# Reading a nanobody interface on a RelE/StbE mRNA interferase

The target is an mRNA interferase of the RelE/StbE family from Alicyclobacillus, possibly one domain of the protein. Its site combines a helical face, largely hydrophobic, with neighbouring loops. The binder is a 121-residue nanobody, numbered sequentially along its chain. Every structure and binding outcome here is predicted, and none is measured.

Target sequence: MSDLIERLNQTLSEYGVEVRFSRRANQDFKSYGKGEKINILAMLTLQAKKGPLLKPDGNGTPLHKELAGFAKIKHKDLSLRIVYRPRQNNGRVIMEVIAIGPRDKDEVYRMAVRRLIEFFGEMDK

Starting nanobody: QVQLVESGGGLVQAGGSLRLSCTASGYGIIVIIMAWYRQAPGKERELVAAIDSAGDTKYADSVKGRFTISRDNTKNTVSLQMDSLKPEDTAVYYCNAIVFLRGRYVNGRFWGQGTQVTVSS

A model of the two together, with the target as the first chain:
């Protein structure tokens, strides 16, 4: 986990939330420039404050079919989308990020679907 | 609430074939991934093969080209065709599923009881 994500999680602790990137999601994050990284962290922070569990228990916008159990984060003005799975653990919520990608052509959702087997093998160890 | 029922294990000579089958059942479920794991005595449980609902697959290197995983989404059934079996394939084989539980809005991981596969030389 990078220093940026560790600092984010220190901040999110007061909301009872932790963010974890899968290996592939961490690669996505690293591929962005400084400005985009700041935007991604802000999107994650806002979602954590709103309550990351899936609607209706939280404010996570649910995905369906192959991505049942996952949520999306969109930004009105940014061409970025984040896909994560909320998971409860001892009264805390873990936002497990599977993909960060462009808005265009629903690419981030196809990225997430292709990563499912690796993601569950990694996150459920 | 979610049940995985396995079948197809047994004793076979080296070079032979077996077909494992597993069906996932439960109320209000969406089966995301189905997989086979195995555990030999004194070793850790390892992934053998996995398949998602879109048909994407993953295999352990040790079984590539010999084992084939397939899935019937209408029955939530996964099969593992095991050809060219070796004594090293001897293990308990476990069905595994990642399932979304509609009533709880979460994914869960579920295991079968396991079926013995023994490959004699």
């Amino acid at each position: 986990m990078s220093d940026l994500i560790e600092r984010l999680n220190q901040t999110l602790s007061e909301y009872g939330v932790e963010v974890r990137f899968s290996r592939r999601a961490n690669q996505d994050f690293k591929s962005y420039g400084k400005g985009e990284k700041i935007n991604i962290l802000a999107m994650l922070t806002l979602q954590a404050k709103k309550g990351p569990l899936l609607k209706p228990d939280g404010n996570g916008t649910p995905l369906h079919k192959e991505l049942a159990g996952f949520a999306k984060i969109k930004h009105k003005d940014l061409s970025l989308r984040i896909v994560y799975r909320p998971r409860q653990n001892n009264g805390r919520v873990i936002m497990e990020v599977i993909a960060i990608g462009p808005r265009d052509k629903d690419e981030v959702y196809r990225m997430a679907v292709r990563r499912l087997i690796e993601f569950f093998g990694e996150m459920d160890k | 609430q979610v049940q995985l029922v396995e079948s197809g294990g047994g004793l076979v000579q080296a070079g032979g074939s077996l077909r494992l089958s597993c069906t996932a059942s439960g109320y209000g479920i969406i089966v995301i991934i189905m997989a086979w794991y195995r555990q030999a005595p004194g070793k850790e449980r390892e992934l053998v093969a996995a398949i998602d609902s879109a048909g994407d697959t993953k295999y352990a290197d040790s079984v590539k080209g010999r084992f084939t995983i397939s899935r019937d989404n209408t029955k939530n059934t996964v099969s593992l065709q095991m050809d060219s079996l070796k004594p090293e394939d001897t293990a308990v084989y476990y069905c595994n599923a990642i399932v979304f539980l509609r009533g709880r809005y979460v994914n869960g991981r579920f295991w079968g009881q396991g079926t013995q596969v023994t490959v004699s030389s």

At the outset, binder I33 lies against target L116, I117 and F120 on the helix. CDR2 gathers around target I117, while CDR3 reaches from target F120 to the loops. Each round mutates the incumbent, the best design so far, and is judged against it.

## Round 1: K58R/I98D

Binder K58 in CDR2 rests on target I117, and binder I98 in CDR3 on target F120. Suppose we introduce K58R/I98D: what happens to binding?

Result: Predicted binding drops sharply. No reliable pose emerges. A carboxylate against an aromatic ring is plausibly costly, but arginine may share the blame.

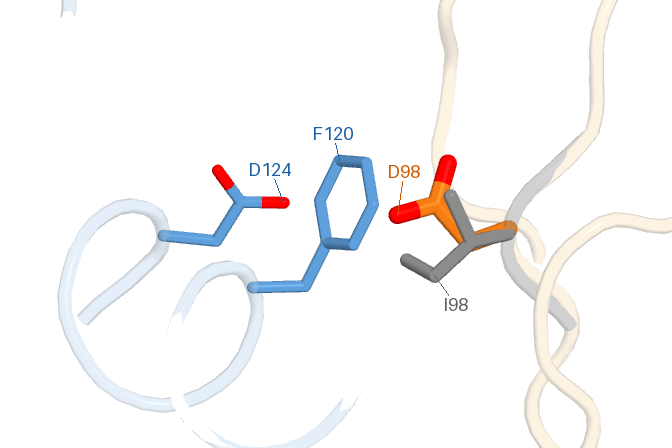
I98D near target F120 and D124, with the variant laid onto the earlier pose; close-ups show old side chains in gray, new ones in orange and target residues in blue. Here and below, any dashes link polar atoms that lie close in one sampled model; a bond that most other predictions lack is treated as absent in the text.

## Round 2: D56L/F100L

Binder D56 in CDR2 grazes target R114 and I117, while binder F100 in CDR3 covers target A68 and G69. Does D56L/F100L improve complementarity?

Result: No, predicted binding is much worse. The complex is uncertain. Leucine may cover that small-residue loop less well than a flat ring, though neither mutation is isolated.

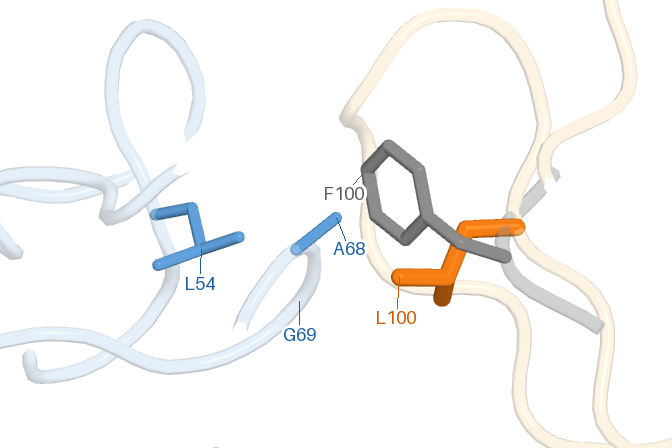
F100L beside target L54, A68 and G69.

## Round 3: I32K/D56E

Binder I32 in CDR1 brushes target K65, E66, A68, L116 and F120, and binder D56 skirts the helix. Would I32K/D56E be a step backward?

Result: Yes, a large one in the prediction. The binder finds no convincing placement. Lysine may bring charge too near hydrophobic surface; glutamate's contribution is unknown.

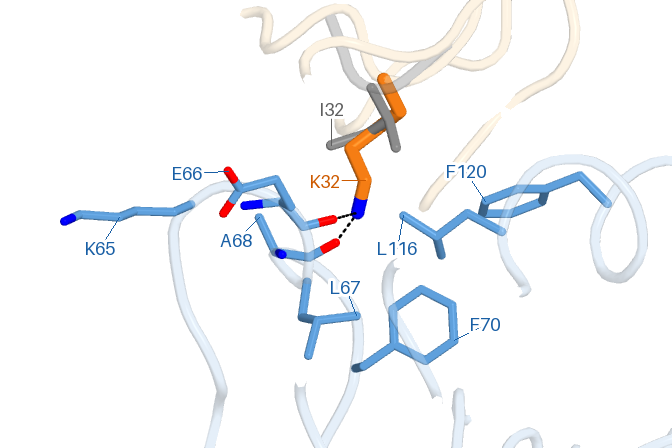
I32K among target K65, E66, L67, A68, F70, L116 and F120.

## Round 4: I32V/R109N

Binder I32 makes only light contact, whereas binder R109 in CDR3 forms a salt bridge with target D124 and hydrogen-bonds to the target's F120 backbone. What verdict describes the consequence of I32V/R109N?

Result: Decline, predicted to be steep. There is no dependable pose. Asparagine cannot form the salt bridge, and valine has less reach, so either could matter.

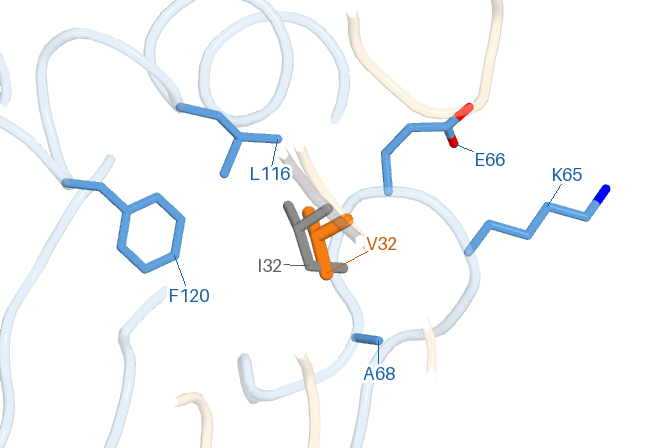
I32V near target K65, E66, A68, L116 and F120.

## Round 5: I51H/S53F

In CDR2, binder I51 just reaches target I117, and binder S53 just reaches target E66. What does I51H/S53F do to binding?

Result: It severely impairs predicted binding. The docking is unresolved, and such faint original contacts explain little. The new rings might disturb CDR2's shape.

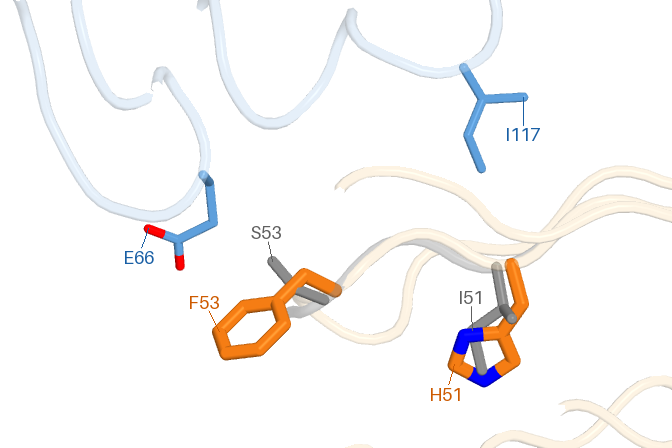
S53F and I51H with target E66 and I117.

## Round 6: I33W/A54F

Binder I33 in CDR1 sits against target L116, I117 and F120, and binder A54 in CDR2 skims target E66 and V113. If we introduce I33W/A54F, what happens?

Result: Predicted binding falls a long way. No trustworthy complex forms. Both side chains grow considerably, so crowding is a reasonable guess.

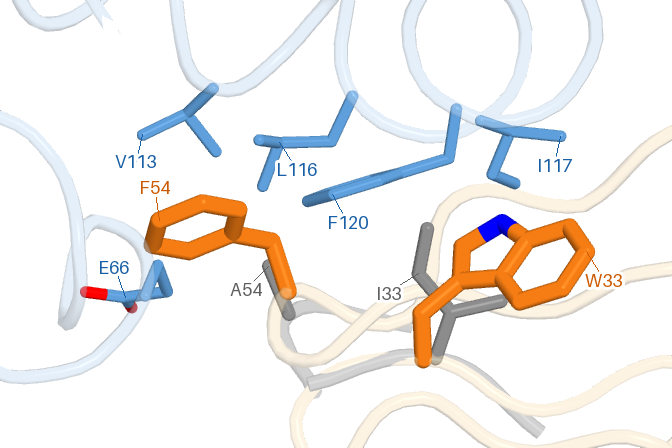
I33W and A54F, laid onto the earlier pose, with target E66, V113, L116, I117 and F120.

## Round 7: D56V

Binder D56 lies at the fringe of target R114 and I117. Does D56V make a better fit?

Result: No, predicted binding worsens. Valine retains only a light touch on target I117. Losing a negative charge near target R114 may be the cost.

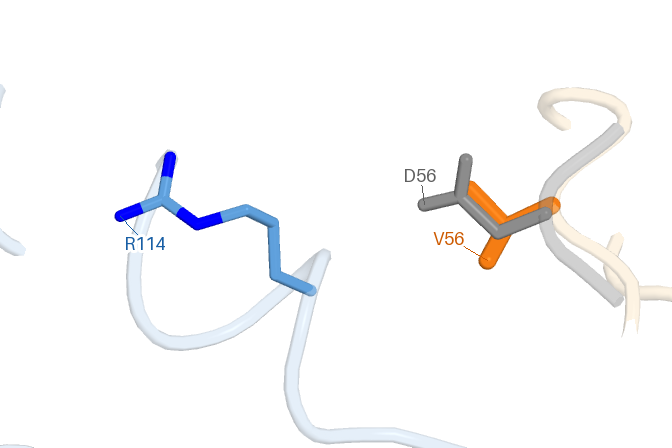
D56V beside target R114.

## Round 8: K58H/I98L

Binder K58 leans on target I117, and binder I98 on target F120. Would K58H/I98L set the binder back?

Result: Yes, predicted binding suffers badly. The pose is unreliable. Histidine lacks lysine's flexible chain, and leucine branches differently from isoleucine; either might spoil the packing.

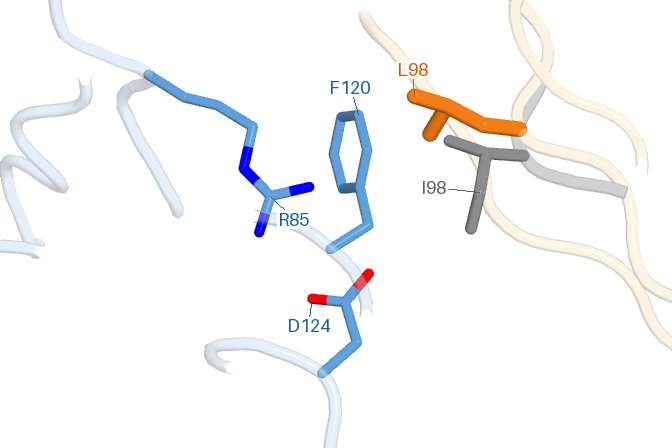
I98L near target R85, F120 and D124.

## Round 9: S53D/R109K

Binder S53 is at the edge of target E66, and binder R109 engages target D124 and the F120 backbone. What follows from S53D/R109K?

Result: Decline, and a large predicted one. No clear binding arrangement appears. Aspartate may repel target E66, or lysine may fail to reproduce arginine's hydrogen-bonding geometry.

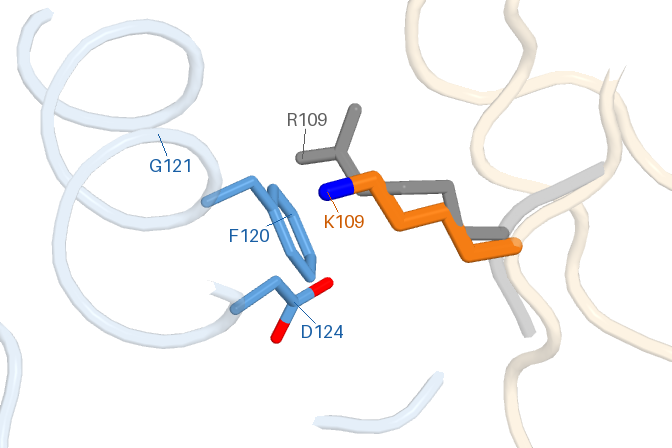
R109K, laid onto the earlier pose, with target F120, G121 and D124.

## Round 10: D52T/D56V

Binder D52 in CDR2 presses against target I117, while binder D56 grazes target R114 and I117. How does D52T/D56V affect binding?

Result: It enhances predicted binding, and the variant becomes the incumbent. Both positions keep their contacts. Since D56V alone was unfavorable, D52T probably drives the gain, at least in this pairing. Uncharged, methyl-bearing threonine should suit an isoleucine neighbour better than aspartate does.

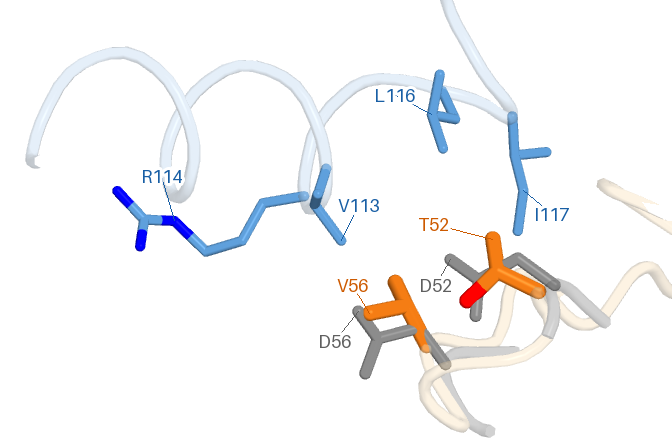
D52T and D56V against target V113, R114, L116 and I117.

## Round 11: V56M/I98S

Binder V56 brushes target R114 and I117, and binder I98 meets target F120. Suppose we make V56M/I98S: where does binding go?

Result: Far down, by prediction. Methionine settles against target R114, and serine still meets target F120. Binder R109 trades its salt bridge with target D124 for a backbone hydrogen bond. That exchange, or serine's smaller hydrophobic surface, could account for the loss.

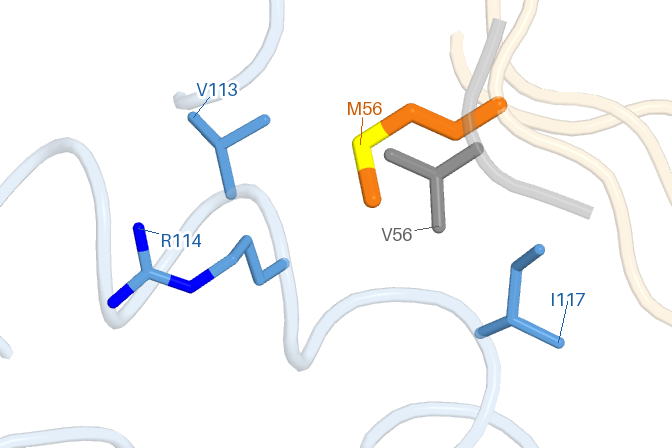
V56M near target V113, R114 and I117.

## Round 12: I98V

Binder I98 lies against target F120. Does I98V improve complementarity?

Result: No, predicted binding is about the same, and the incumbent stays. Valine keeps the contact, suggesting that a slightly smaller beta-branched hydrophobe suffices.

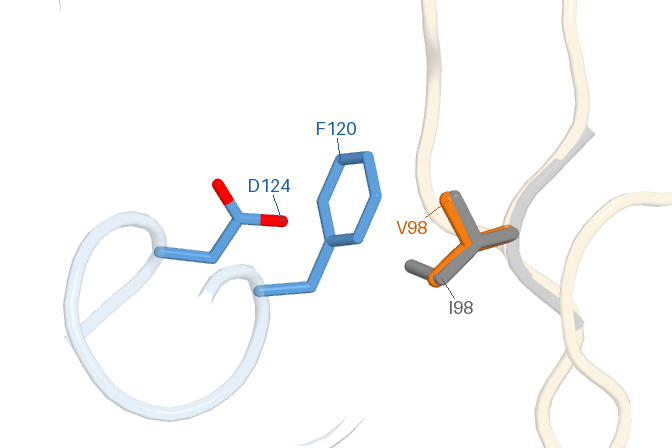
I98V beside target F120 and D124.

## Round 13: I32L/G103L

Binder I32 lightly touches target K65, E66, A68, L116 and F120; binder G103 in CDR3 has no persistent target contact. Would I32L/G103L be a step backward?

Result: No, a predicted step forward, and both mutations enter the incumbent. Binder L32 nestles against target A68 and F120, and binder I30 gains contact with target A68. Leucine's shape plausibly bridges loop and helix better. Binder L103 still has no lasting contact, but an indirect contribution remains possible.

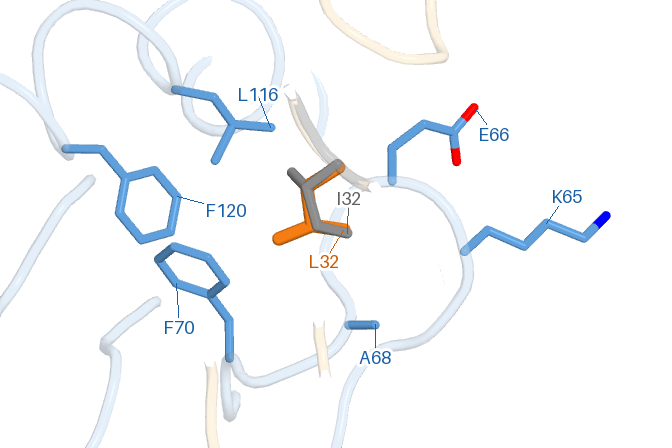
I32L among target K65, E66, A68, F70, L116 and F120.

## Round 14: I98V/F100M

Binder I98 contacts target F120, and binder F100 now spans target L54, A68 and G69. Which word sums up I98V/F100M?

Result: Decline, predicted to be severe. Valine holds its contact, but methionine misses target L54. Binder Y105 shifts from target P56 to L54, and binder R109 loses its salt bridge, although CDR2 gains contacts. I98V was neutral on the previous incumbent, so losing the aromatic ring is the likelier cause.

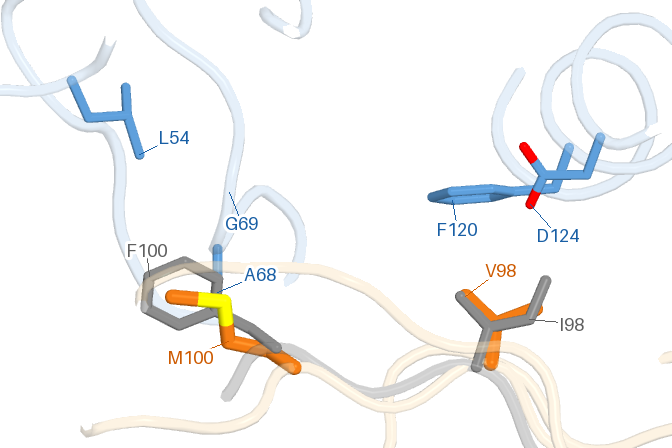
F100M and I98V with target L54, A68, G69, F120 and D124.

## Round 15: I30W/Y105K

Binder I30 in CDR1 rests on target A68, and binder Y105 in CDR3 on target P56. What does I30W/Y105K do to binding?

Result: It leaves predicted binding roughly unchanged, so neither mutation is kept. Tryptophan lies against target K65 and A68 and hydrogen-bonds to the K65 backbone. Lysine retains target P56, and binder A54 gains target E66. The extra contacts bring no net benefit, though opposing effects could be cancelling.

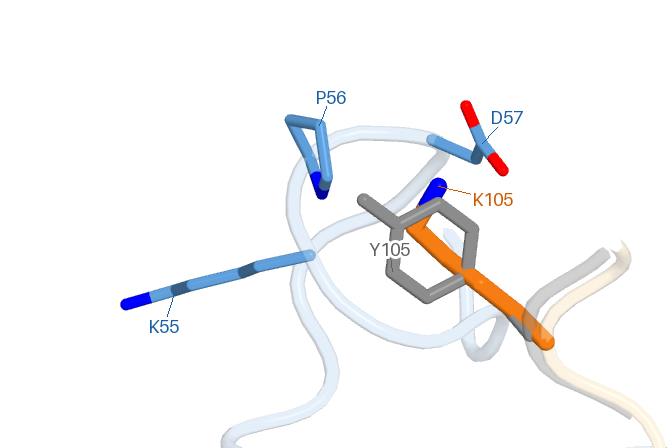
Y105K near target K55, P56 and D57.

## Round 16: I30P/T52R

Binder I30 meets target A68, and binder T52 meets target I117. If we introduce I30P/T52R, what happens to binding?

Result: Predicted binding decreases greatly. Arginine forms a salt bridge with target E66 and lies along target V113 and I117. However, proline makes no steady contact, binder L32 loses target F120, and binder F100 loses target L54. The disrupted packing seems to outweigh the new ion pair, and either mutation could be responsible.

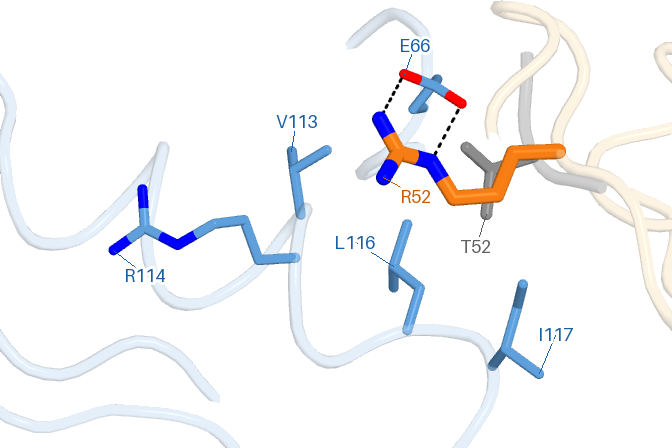
T52R among target E66, V113, R114, L116 and I117.

## Round 17: Y105L

Binder Y105 sits against target P56. Does Y105L improve the fit?

Result: Yes, predicted binding improves, giving a new incumbent. Leucine only brushes target L54, K55, P56 and D57, so the contacts do not explain the gain. Perhaps a smaller side chain lets CDR3 settle more easily.

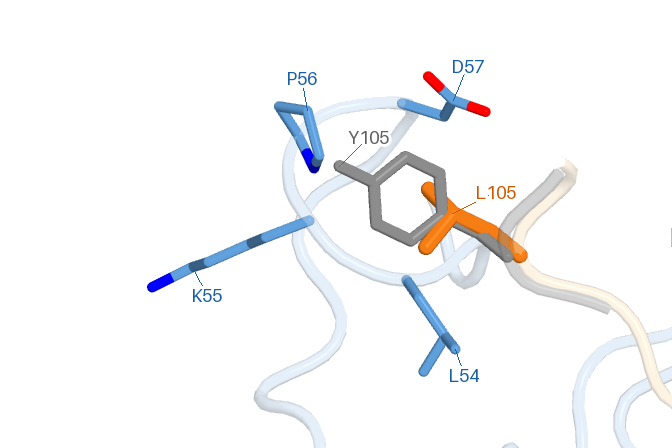
Y105L beside target L54, K55, P56 and D57.

## What this target wants

The best design carries I32L/D52T/D56V/G103L/Y105L. It has a confidently modelled interface and far better predicted binding than the start.

Final nanobody: QVQLVESGGGLVQAGGSLRLSCTASGYGIIVLIMAWYRQAPGKERELVAAITSAGVTKYADSVKGRFTISRDNTKNTVSLQMDSLKPEDTAVYYCNAIVFLRLRLVNGRFWGQGTQVTVSS

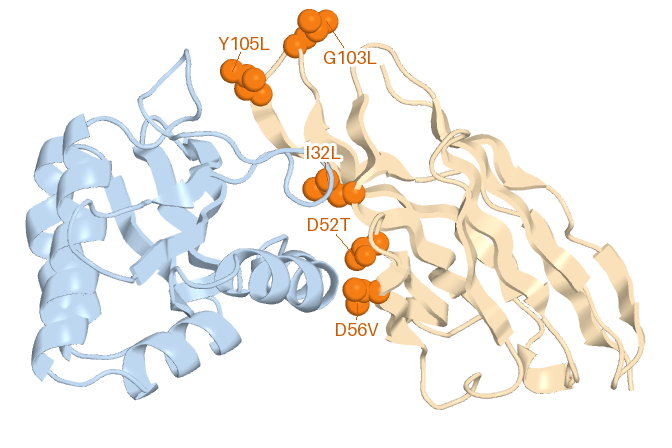
The final complex, with the target pale blue, the binder pale orange and side chains that differ from the start as orange spheres.

The predictions favor close, moderately sized packing on the target helix. Binder I33, A50, T52 and K58 surround target I117, with threonine apparently preferable to aspartate at 52. Binder L32, I33 and I98 cover target F120, and valine can serve at 98.

Along the target loops, they favor binder I30 and L32 against A68, aromatic F100 over L54, A68 and G69, and leucine over tyrosine at binder 105. Binder N107 hydrogen-bonds to the target's A68 backbone, and binder R109 pairs with target D124. Binder V56 and L103 are carried along without an established benefit.

The predictions discourage charge at binder 32 or 98, bulky rings at 33, 53 or 54, and replacing K58, F100 or R109. These warnings come from paired mutations, so individual blame remains uncertain. Above all, they favor preserving the hydrophobic fit over adding a contact that disturbs it.